Design review of a minibinder against an Enterobacterales gene expression modulator

The target is a gene expression modulator from Enterobacterales, or possibly one domain of it.

Target sequence: MQYARTMTKKDWLYILRQLRHKESLEKIIDKKNYELSDAELAVFWGAADHRLAELITGTLYDHVPVEIWRHVR

Starting minibinder sequence: MEEEIAELVLSYFEEARRARGGRITEEVLAEVISKGRSKFPPSSSSEAKELFRMFLRLARRIYRRLLLEEAAQ

Predicted complex (target, then binder):
Amino acid sequence: MQYARTMTKKDWLYILRQLRHKESLEKIIDKKNYELSDAELAVFWGAADHRLAELITGTLYDHVPVEIWRHVR
Amino acid sequence: MEEEIAELVLSYFEEARRARGGRITEEVLAEVISKGRSKFPPSSSSEAKELFRMFLRLARRIYRRLLLEEAAQ
Repeated sequence: MQYARTMTKKDWLYILRQLRHKESLEKIIDKKNYELSDAELAVFWGAADHRLAELITGTLYDHVPVEIWRHVR
Repeated sequence: MEEEIAELVLSYFEEARRARGGRITEEVLAEVISKGRSKFPPSSSSEAKELFRMFLRLARRIYRRLLLEEAAQ
């Protein structure tokens, strides 16, 4: 029997895509930094960085290309 | 100081990835976060909370940089 929810990067990204501004995203990151366990936070940051790349480029990605990550520094 | 915390973050990443095959992974990141929480326990004082906040901000930025460096190889 599977237990209830482990949030995946995809689950987090779905939620984070409701944020339209870099400032709103950074506020949610700060909040999650104190709410999530260490392992959960590692997963969440992957989704948060994905969403940050989308906000910076104005483009939605299924998988952020390597060349785009060079713009997210 | 921020530079000293950044050096600590880097040393934690190097330790964690050396123990785990040399790659930058979510498992490595979770260990780095755990070490930061032990070093600056955010529940112990307002000063430790601020240092942990700075630690997490730097860990997220350094994680992105290390992933990008790994992808460039």

All structures and binding outcomes here are computer predictions, not measurements.

1. K49A leaves computed binding about level with the starting design, which serves as the first reference. Lys49, in the binder's third helix, rests against target Tyr34, whereas alanine keeps no lasting contact with the target. The lysine's contact therefore appears to contribute little. The substitution is not carried forward.

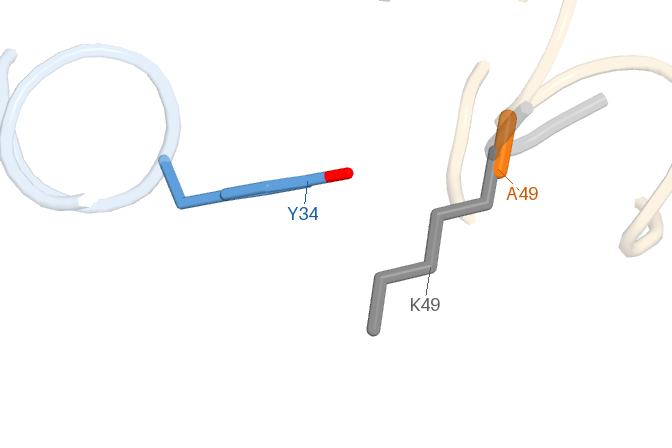
K49A beside target Tyr34, with the old side chain in gray, the new one in orange and the target in blue. Here and below, any dashes link polar atoms that lie close in one sampled model; only those that persist from model to model count as bonds in the text.

2. E26H ranks far worse than the reference and is dropped. Binder Glu26, in the second helix, forms a salt bridge with target Lys9 and lies against Val43. Histidine trades these for a contact with target Ala42. Elsewhere, binder Arg53 pairs with target Asp30, and binder Leu56 leaves target Leu41. A mostly neutral histidine is a poor partner for lysine, which probably accounts for much of the decline.

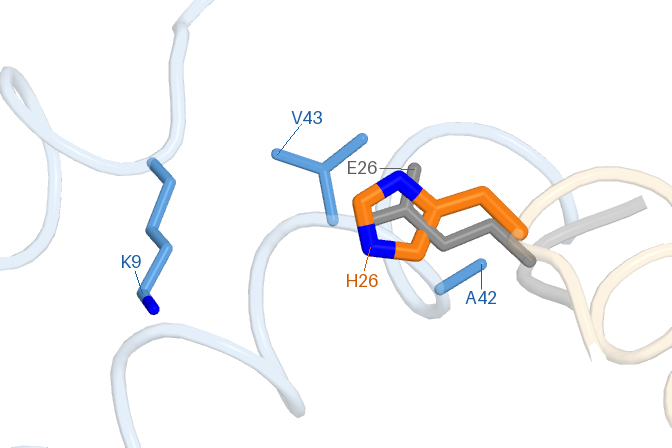
E26H with target Lys9, Ala42 and Val43.

3. With R53D, computed binding goes up. Arg53, in the binder's third helix, only grazes target Tyr34, while aspartate sits against it and forms a hydrogen bond. Binder Pro42 and Phe52 also come into contact with this tyrosine, although binder Leu56 loses target Leu41. A carboxylate is a good acceptor for a tyrosine hydroxyl and may help the neighbouring side chains settle around the ring. This design becomes the reference.

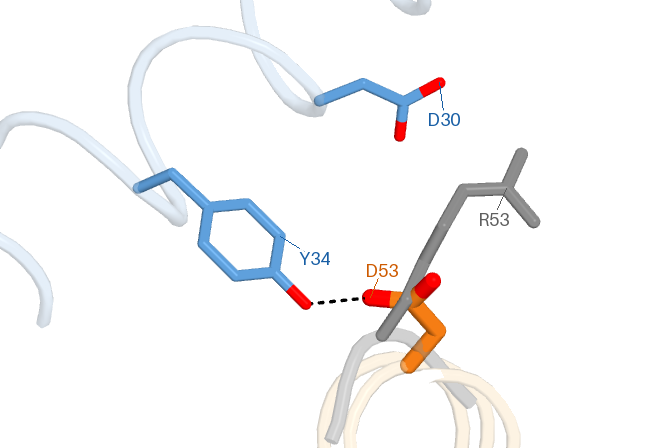
R53D with target Asp30 and Tyr34.

4. F52Y+L56M outperforms the reference in silico. In the binder's third helix, Tyr52 keeps the phenylalanine's contact with target Tyr34 and also reaches Asn33, hydrogen bonding to its backbone. Met56 touches target Asn33 and Trp45, as leucine does. On the second helix, binder Ala30 now meets target Asp38, and binder Ser34 hydrogen bonds to it. The added hydroxyl or the more flexible methionine could be responsible, but their effects are not separated. Both join R53D in the new reference.

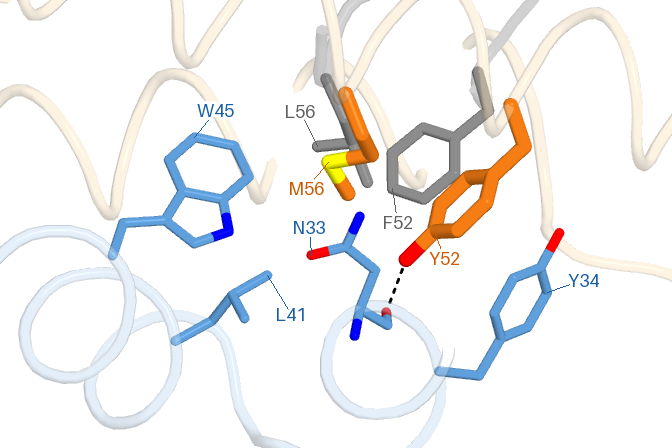
F52Y+L56M with target Asn33, Tyr34, Leu41 and Trp45.

5. L29F+A30E sends computed binding sharply down. In the binder's second helix, Phe29 retains the leucine's contacts with target Ala42 and Trp45, while Glu30 touches target Ala39 as well as Asp38. Binder Glu26 loses target Val43, and binder Leu68 loses target Arg70. The larger ring may crowd the interface, or the new carboxylate may be repelled by Asp38. Neither substitution can be blamed individually, and neither is kept.

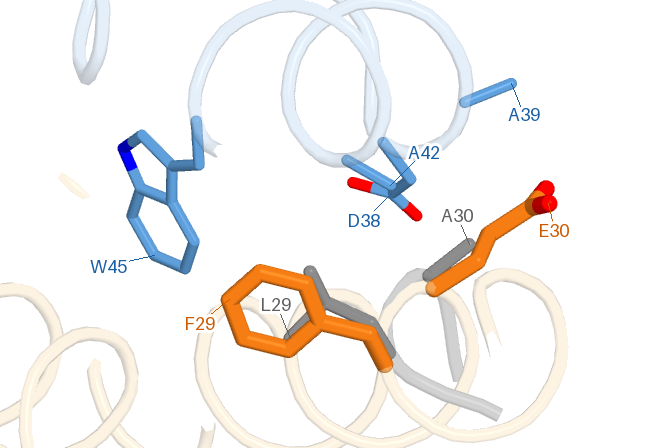
L29F+A30E with target Asp38, Ala39, Ala42 and Trp45.

6. S34A+Y52F ranks about the same as the reference, which stays in place. Binder Ala34 cannot make the serine's hydrogen bond to target Asp38. Binder Phe52 gives up the bond to the backbone of target Asn33 but still lies against Asn33 and Tyr34. Meanwhile, binder Arg61 gains a contact with target Arg73. The hydroxyls seem dispensable here, which hints that Met56 matters to the gain in design 4 without establishing it.

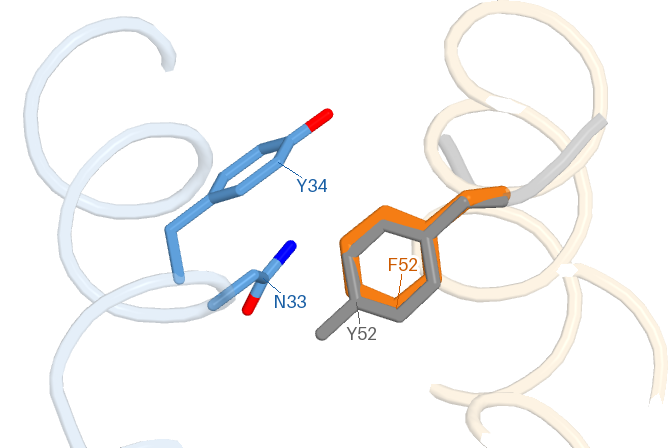
Y52F with target Asn33 and Tyr34.

7. L10A+P42A makes no appreciable difference to computed binding and is not adopted. Position 10, in the binder's first helix, has no persistent target contact as either leucine or alanine. Position 42 lies in a binder loop and touches target Tyr34 as either proline or alanine, so the rigid proline ring appears unnecessary for that contact.

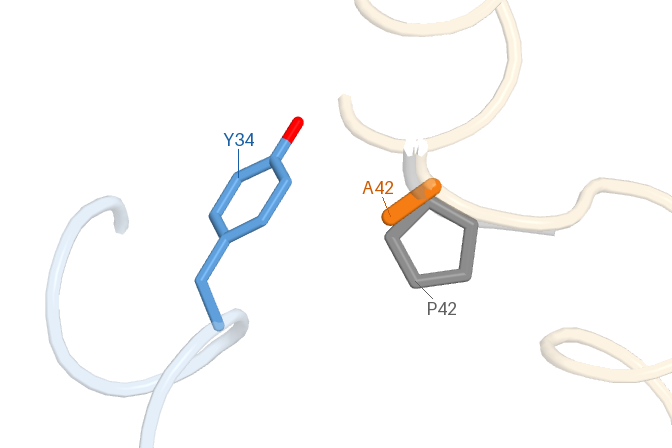
P42A beside target Tyr34.

8. R37K ranks roughly level with the reference. Arg37, in the binder's second helix, forms a salt bridge with target Asp38 and hydrogen bonds to the backbone of target Asn33 and Leu36. Lysine preserves the salt bridge and the bond to Leu36, but the bond to Asn33 disappears, as does that between binder Ser34 and target Asp38. A long, positively charged side chain seems to supply most of what this site needs. The reference keeps arginine.

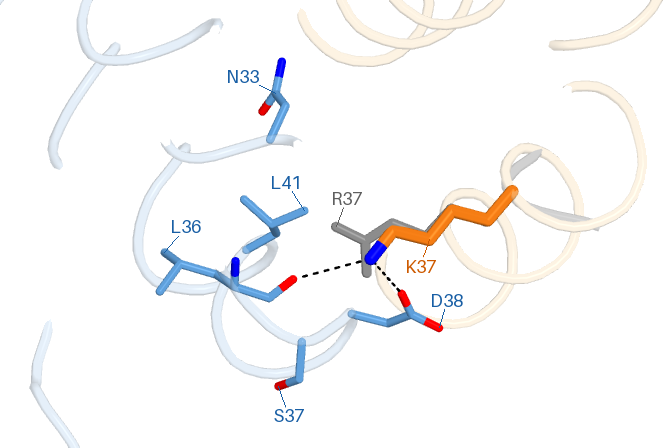
R37K with target Asn33, Leu36, Ser37, Asp38 and Leu41.

9. R60Y underperforms in silico by a wide margin and is discarded. Arg60, in the binder's third helix, lies along target Ile29 and Trp45 and forms salt bridges with target Glu26 and Asp49. Tyrosine keeps the nonpolar contacts and hydrogen bonds to the Asp49 backbone, but has no charge to offer. The binder's own Glu26 also loses its salt bridge with target Lys9. The lost charge pairing probably outweighs the new contacts, which include binder Tyr63 against target Trp45.

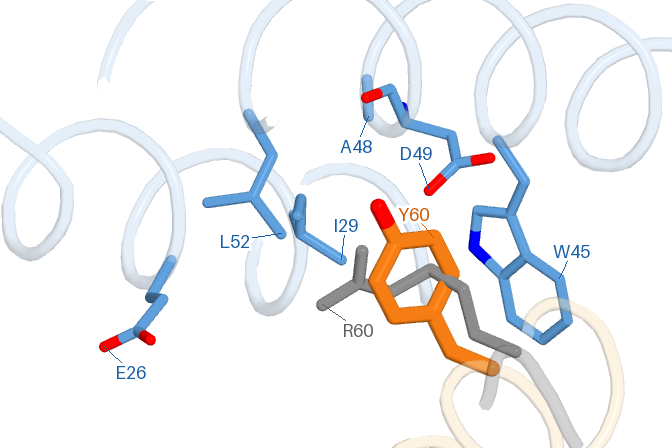
R60Y with target Glu26, Ile29, Trp45, Ala48, Asp49 and Leu52.

10. With M56F+R64H, computed binding falls steeply. Binder Phe56 keeps target Trp45 but exchanges Asn33 for Leu41. Further along the third helix, Arg64 forms a salt bridge with target Asp49, touches Val72 and hydrogen bonds to the Arg73 backbone. Histidine still touches Val72 and hydrogen bonds to Asp49, but loses the salt bridge and the bond to Arg73. Binder Arg60 also parts from target Glu26. Both the lost charge and the bulkier ring at 56 may contribute, and the reference stands.

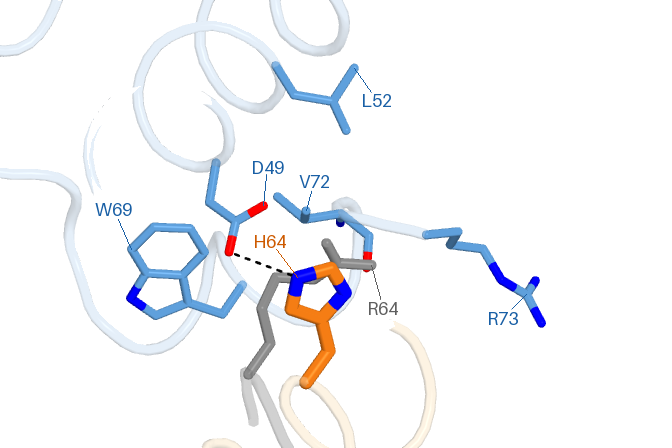
R64H with target Asp49, Leu52, Trp69, Val72 and Arg73.

11. R60Y+R64E ranks far worse and is set aside. The binder shifts on the target, and the arginines' salt bridges to target Glu26 and Asp49 are gone. Tyr60 now touches target Gly46, while Glu64 pairs with target Lys9, which loses binder Glu26 as its partner. Binder Leu29 also comes away from target Trp45. The shift suggests that the arginines help hold the third helix in register over the acidic patch.

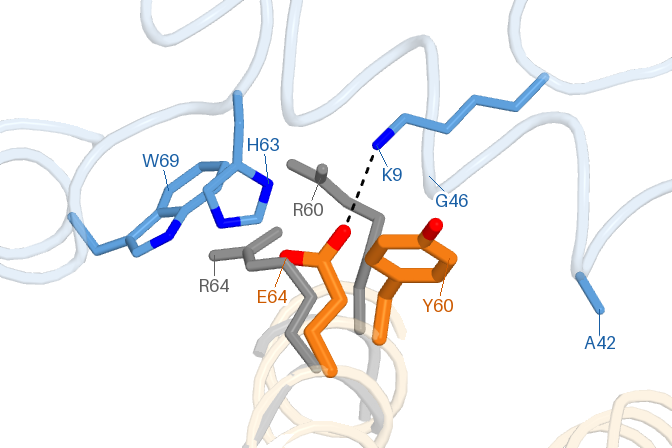
R60Y+R64E with the old binder laid onto the new pose, showing target Lys9, Ala42, Gly46, His63 and Trp69.

12. Y52E brings a large drop in computed binding and is not retained. Binder Tyr52 lies against target Asn33 and Tyr34, whereas glutamate only brushes Tyr34 and makes no bond to the Asn33 backbone. Binder Pro42 loses Tyr34 too, although binder Lys49 gains a hydrogen bond to it. Since phenylalanine is tolerated in design 6, the aromatic ring is probably the important feature at position 52.

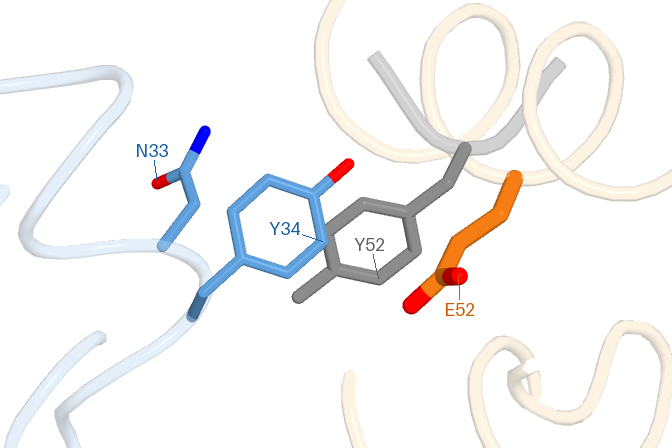
Y52E with target Asn33 and Tyr34.

13. R60M ranks worse than the reference, so arginine stays. Binder Met60 maintains the contacts with target Ile29 and Trp45 and adds Ala48, but cannot form salt bridges with target Glu26 and Asp49. Nonpolar contact apparently replaces only part of what arginine provides. The penalty is smaller than with tyrosine, perhaps because a flexible, unbranched chain fits the arginine's space more easily.

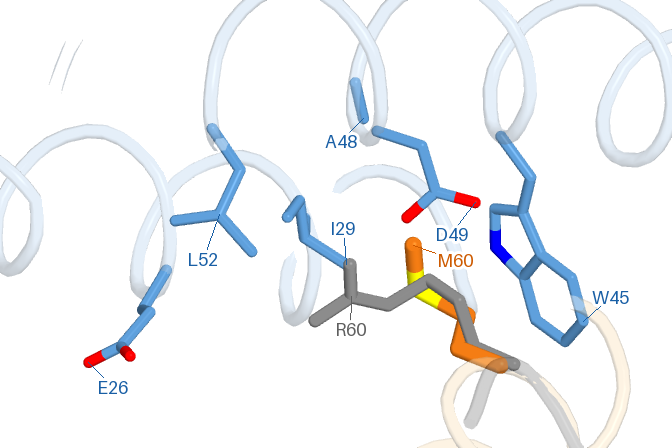
R60M with target Glu26, Ile29, Trp45, Ala48, Asp49 and Leu52.

14. R64E on its own underperforms in silico and is not carried forward. Binder Glu64 still touches target Val72, but it loses the bond to the Arg73 backbone and places a negative charge close to Asp49. Binder Leu68 also loses target Arg70. Turning attraction into repulsion is the likely cost, though the decline is milder than when R60Y accompanies it in design 11.

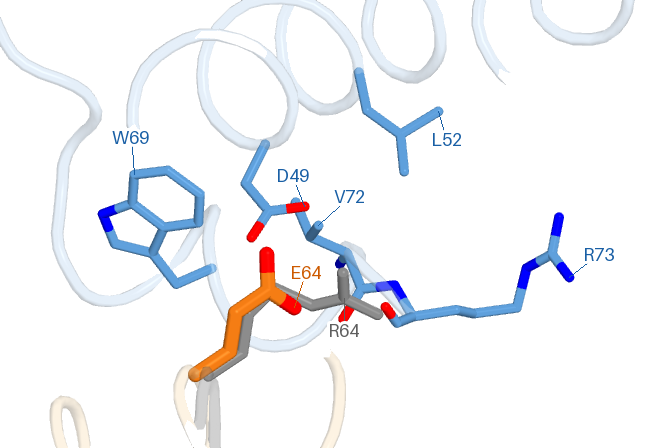
R64E with target Asp49, Leu52, Trp69, Val72 and Arg73.

15. R37E ranks far below the reference and is rejected. The variant cannot be placed reliably on the target, so there are no new contacts to interpret. In the reference, binder Arg37 pairs with target Asp38 and donates hydrogen bonds to the nearby backbone. Glutamate would be expected to repel Asp38 and could not donate those bonds, a reading consistent with the tolerance for lysine.

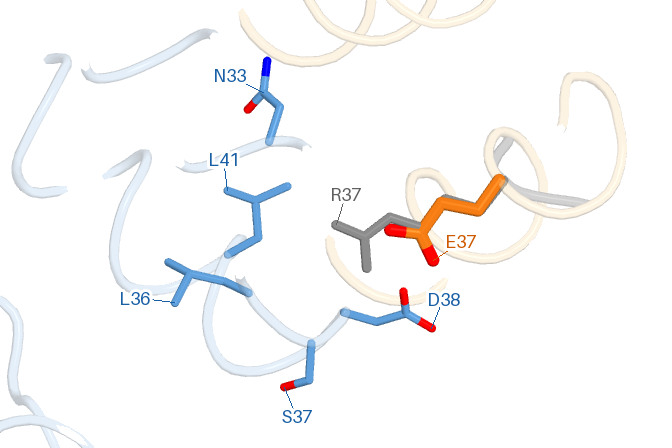
R37E laid onto the earlier design's pose, with target Asn33, Leu36, Ser37, Asp38 and Leu41.

16. With R37H+D53I, computed binding goes down sharply. Binder His37 scarcely reaches target Asp38 and lacks the arginine's salt bridge and backbone bonds. Binder Ile53 has no stable target contact, whereas aspartate hydrogen bonds to target Tyr34. Binder Tyr52 also loses its packing against target Asn33. Each substitution removes polar interactions that appear useful, so the loss cannot be assigned to either alone. Neither is kept.

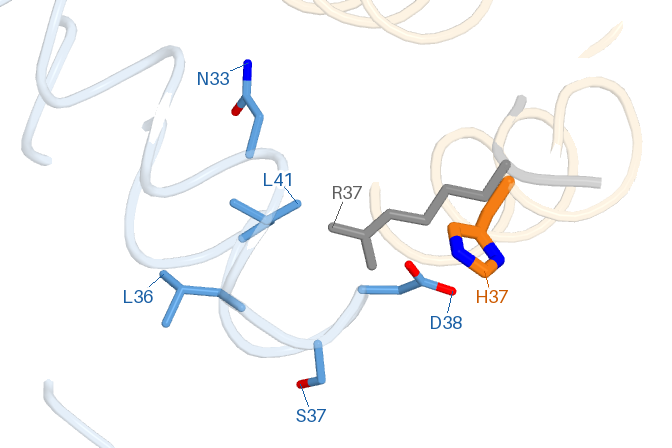
R37H with target Asn33, Leu36, Ser37, Asp38 and Leu41.

17. D53E leaves the ranking essentially unchanged. Like aspartate, binder Glu53 sits against target Tyr34 and hydrogen bonds to it. Together with design 3, this suggests that the carboxylate matters more than the exact length of the side chain. The reference retains Asp53.

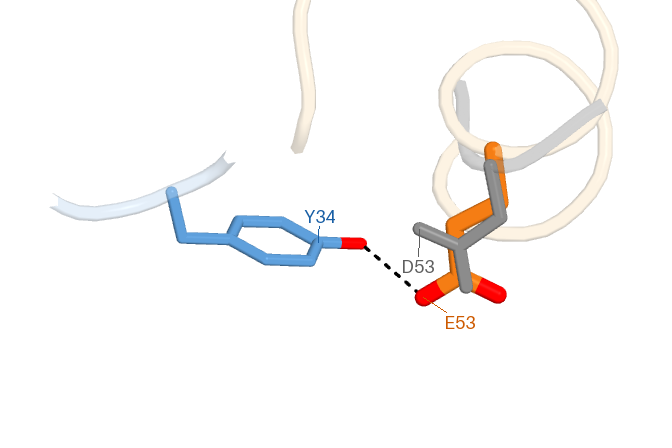
D53E beside target Tyr34.

18. A30M+R60L underperforms heavily in silico and is dropped. Binder Met30 extends from target Asp38 to Ala39. Binder Leu60 holds on to target Ile29 and Trp45 but forfeits the salt bridges with target Glu26 and Asp49, and binder Glu26 loses target Val43. The missing charge fits the other results at position 60. Extra bulk at 30 may add to the cost, as it may in design 5, but that position is not changed alone.

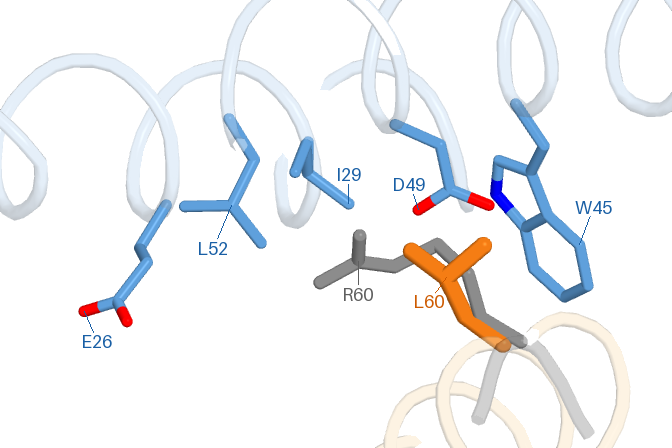
R60L with target Glu26, Ile29, Trp45, Asp49 and Leu52.

19. L68M holds computed binding about steady. Near the end of the binder's third helix, leucine and methionine both rest against target Trp69 and Arg70. This site seems to accept either nonpolar side chain, and the reference keeps leucine.

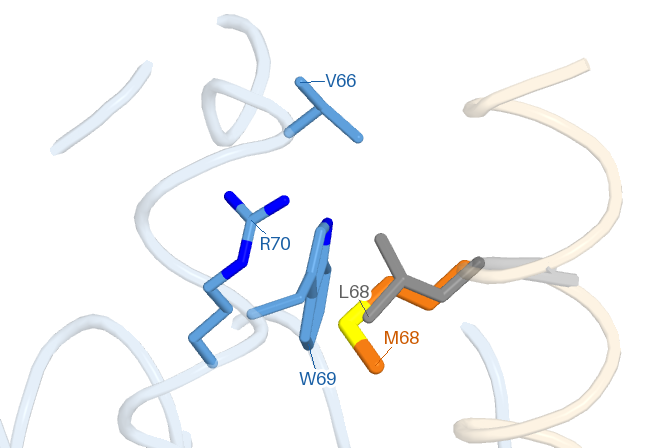
L68M with target Val66, Trp69 and Arg70.

The best design overall is design 4, which carries F52Y+R53D+L56M. It ranks far better than the starting design, and its interface is predicted with confidence.

Final sequence: MEEEIAELVLSYFEEARRARGGRITEEVLAEVISKGRSKFPPSSSSEAKELYDMFMRLARRIYRRLLLEEAAQ

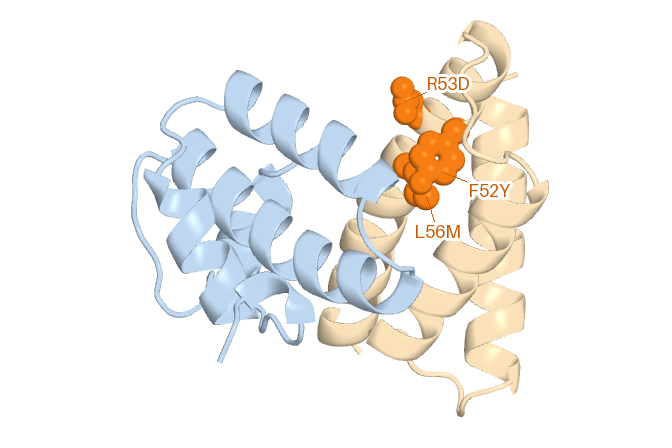
The whole final complex, with the target in pale blue, the binder in pale orange and the side chains of F52Y+R53D+L56M as orange spheres.

The predictions favor a binder whose second and third helices cover target Trp45 and match the charges around it. Binder position 60 does best with arginine, which lies along target Ile29 and Trp45 while pairing with target Glu26 and Asp49. Arginine is also favored at 64, facing target Asp49, and either arginine or lysine suits 37, facing target Asp38. Glutamate at binder position 26 complements target Lys9.

Around target Tyr34, the predictions favor an aromatic ring at binder position 52 and aspartate or glutamate at 53. Binder Leu29, Ile33, Met56 and Ala59 provide the nonpolar cover for target Trp45, although their individual contributions are not isolated. Leucine or methionine serves at 68, and binder positions 10, 34, 42 and 49 tolerate alanine in the combinations tried.

The predictions argue against removing or reversing the positive charges at binder positions 37, 60 and 64, replacing Glu26 with histidine, or exchanging the ring at 52 for a carboxylate. Larger side chains at 29 and 30, and phenylalanine at 56, also call for caution, though that evidence comes only from paired substitutions.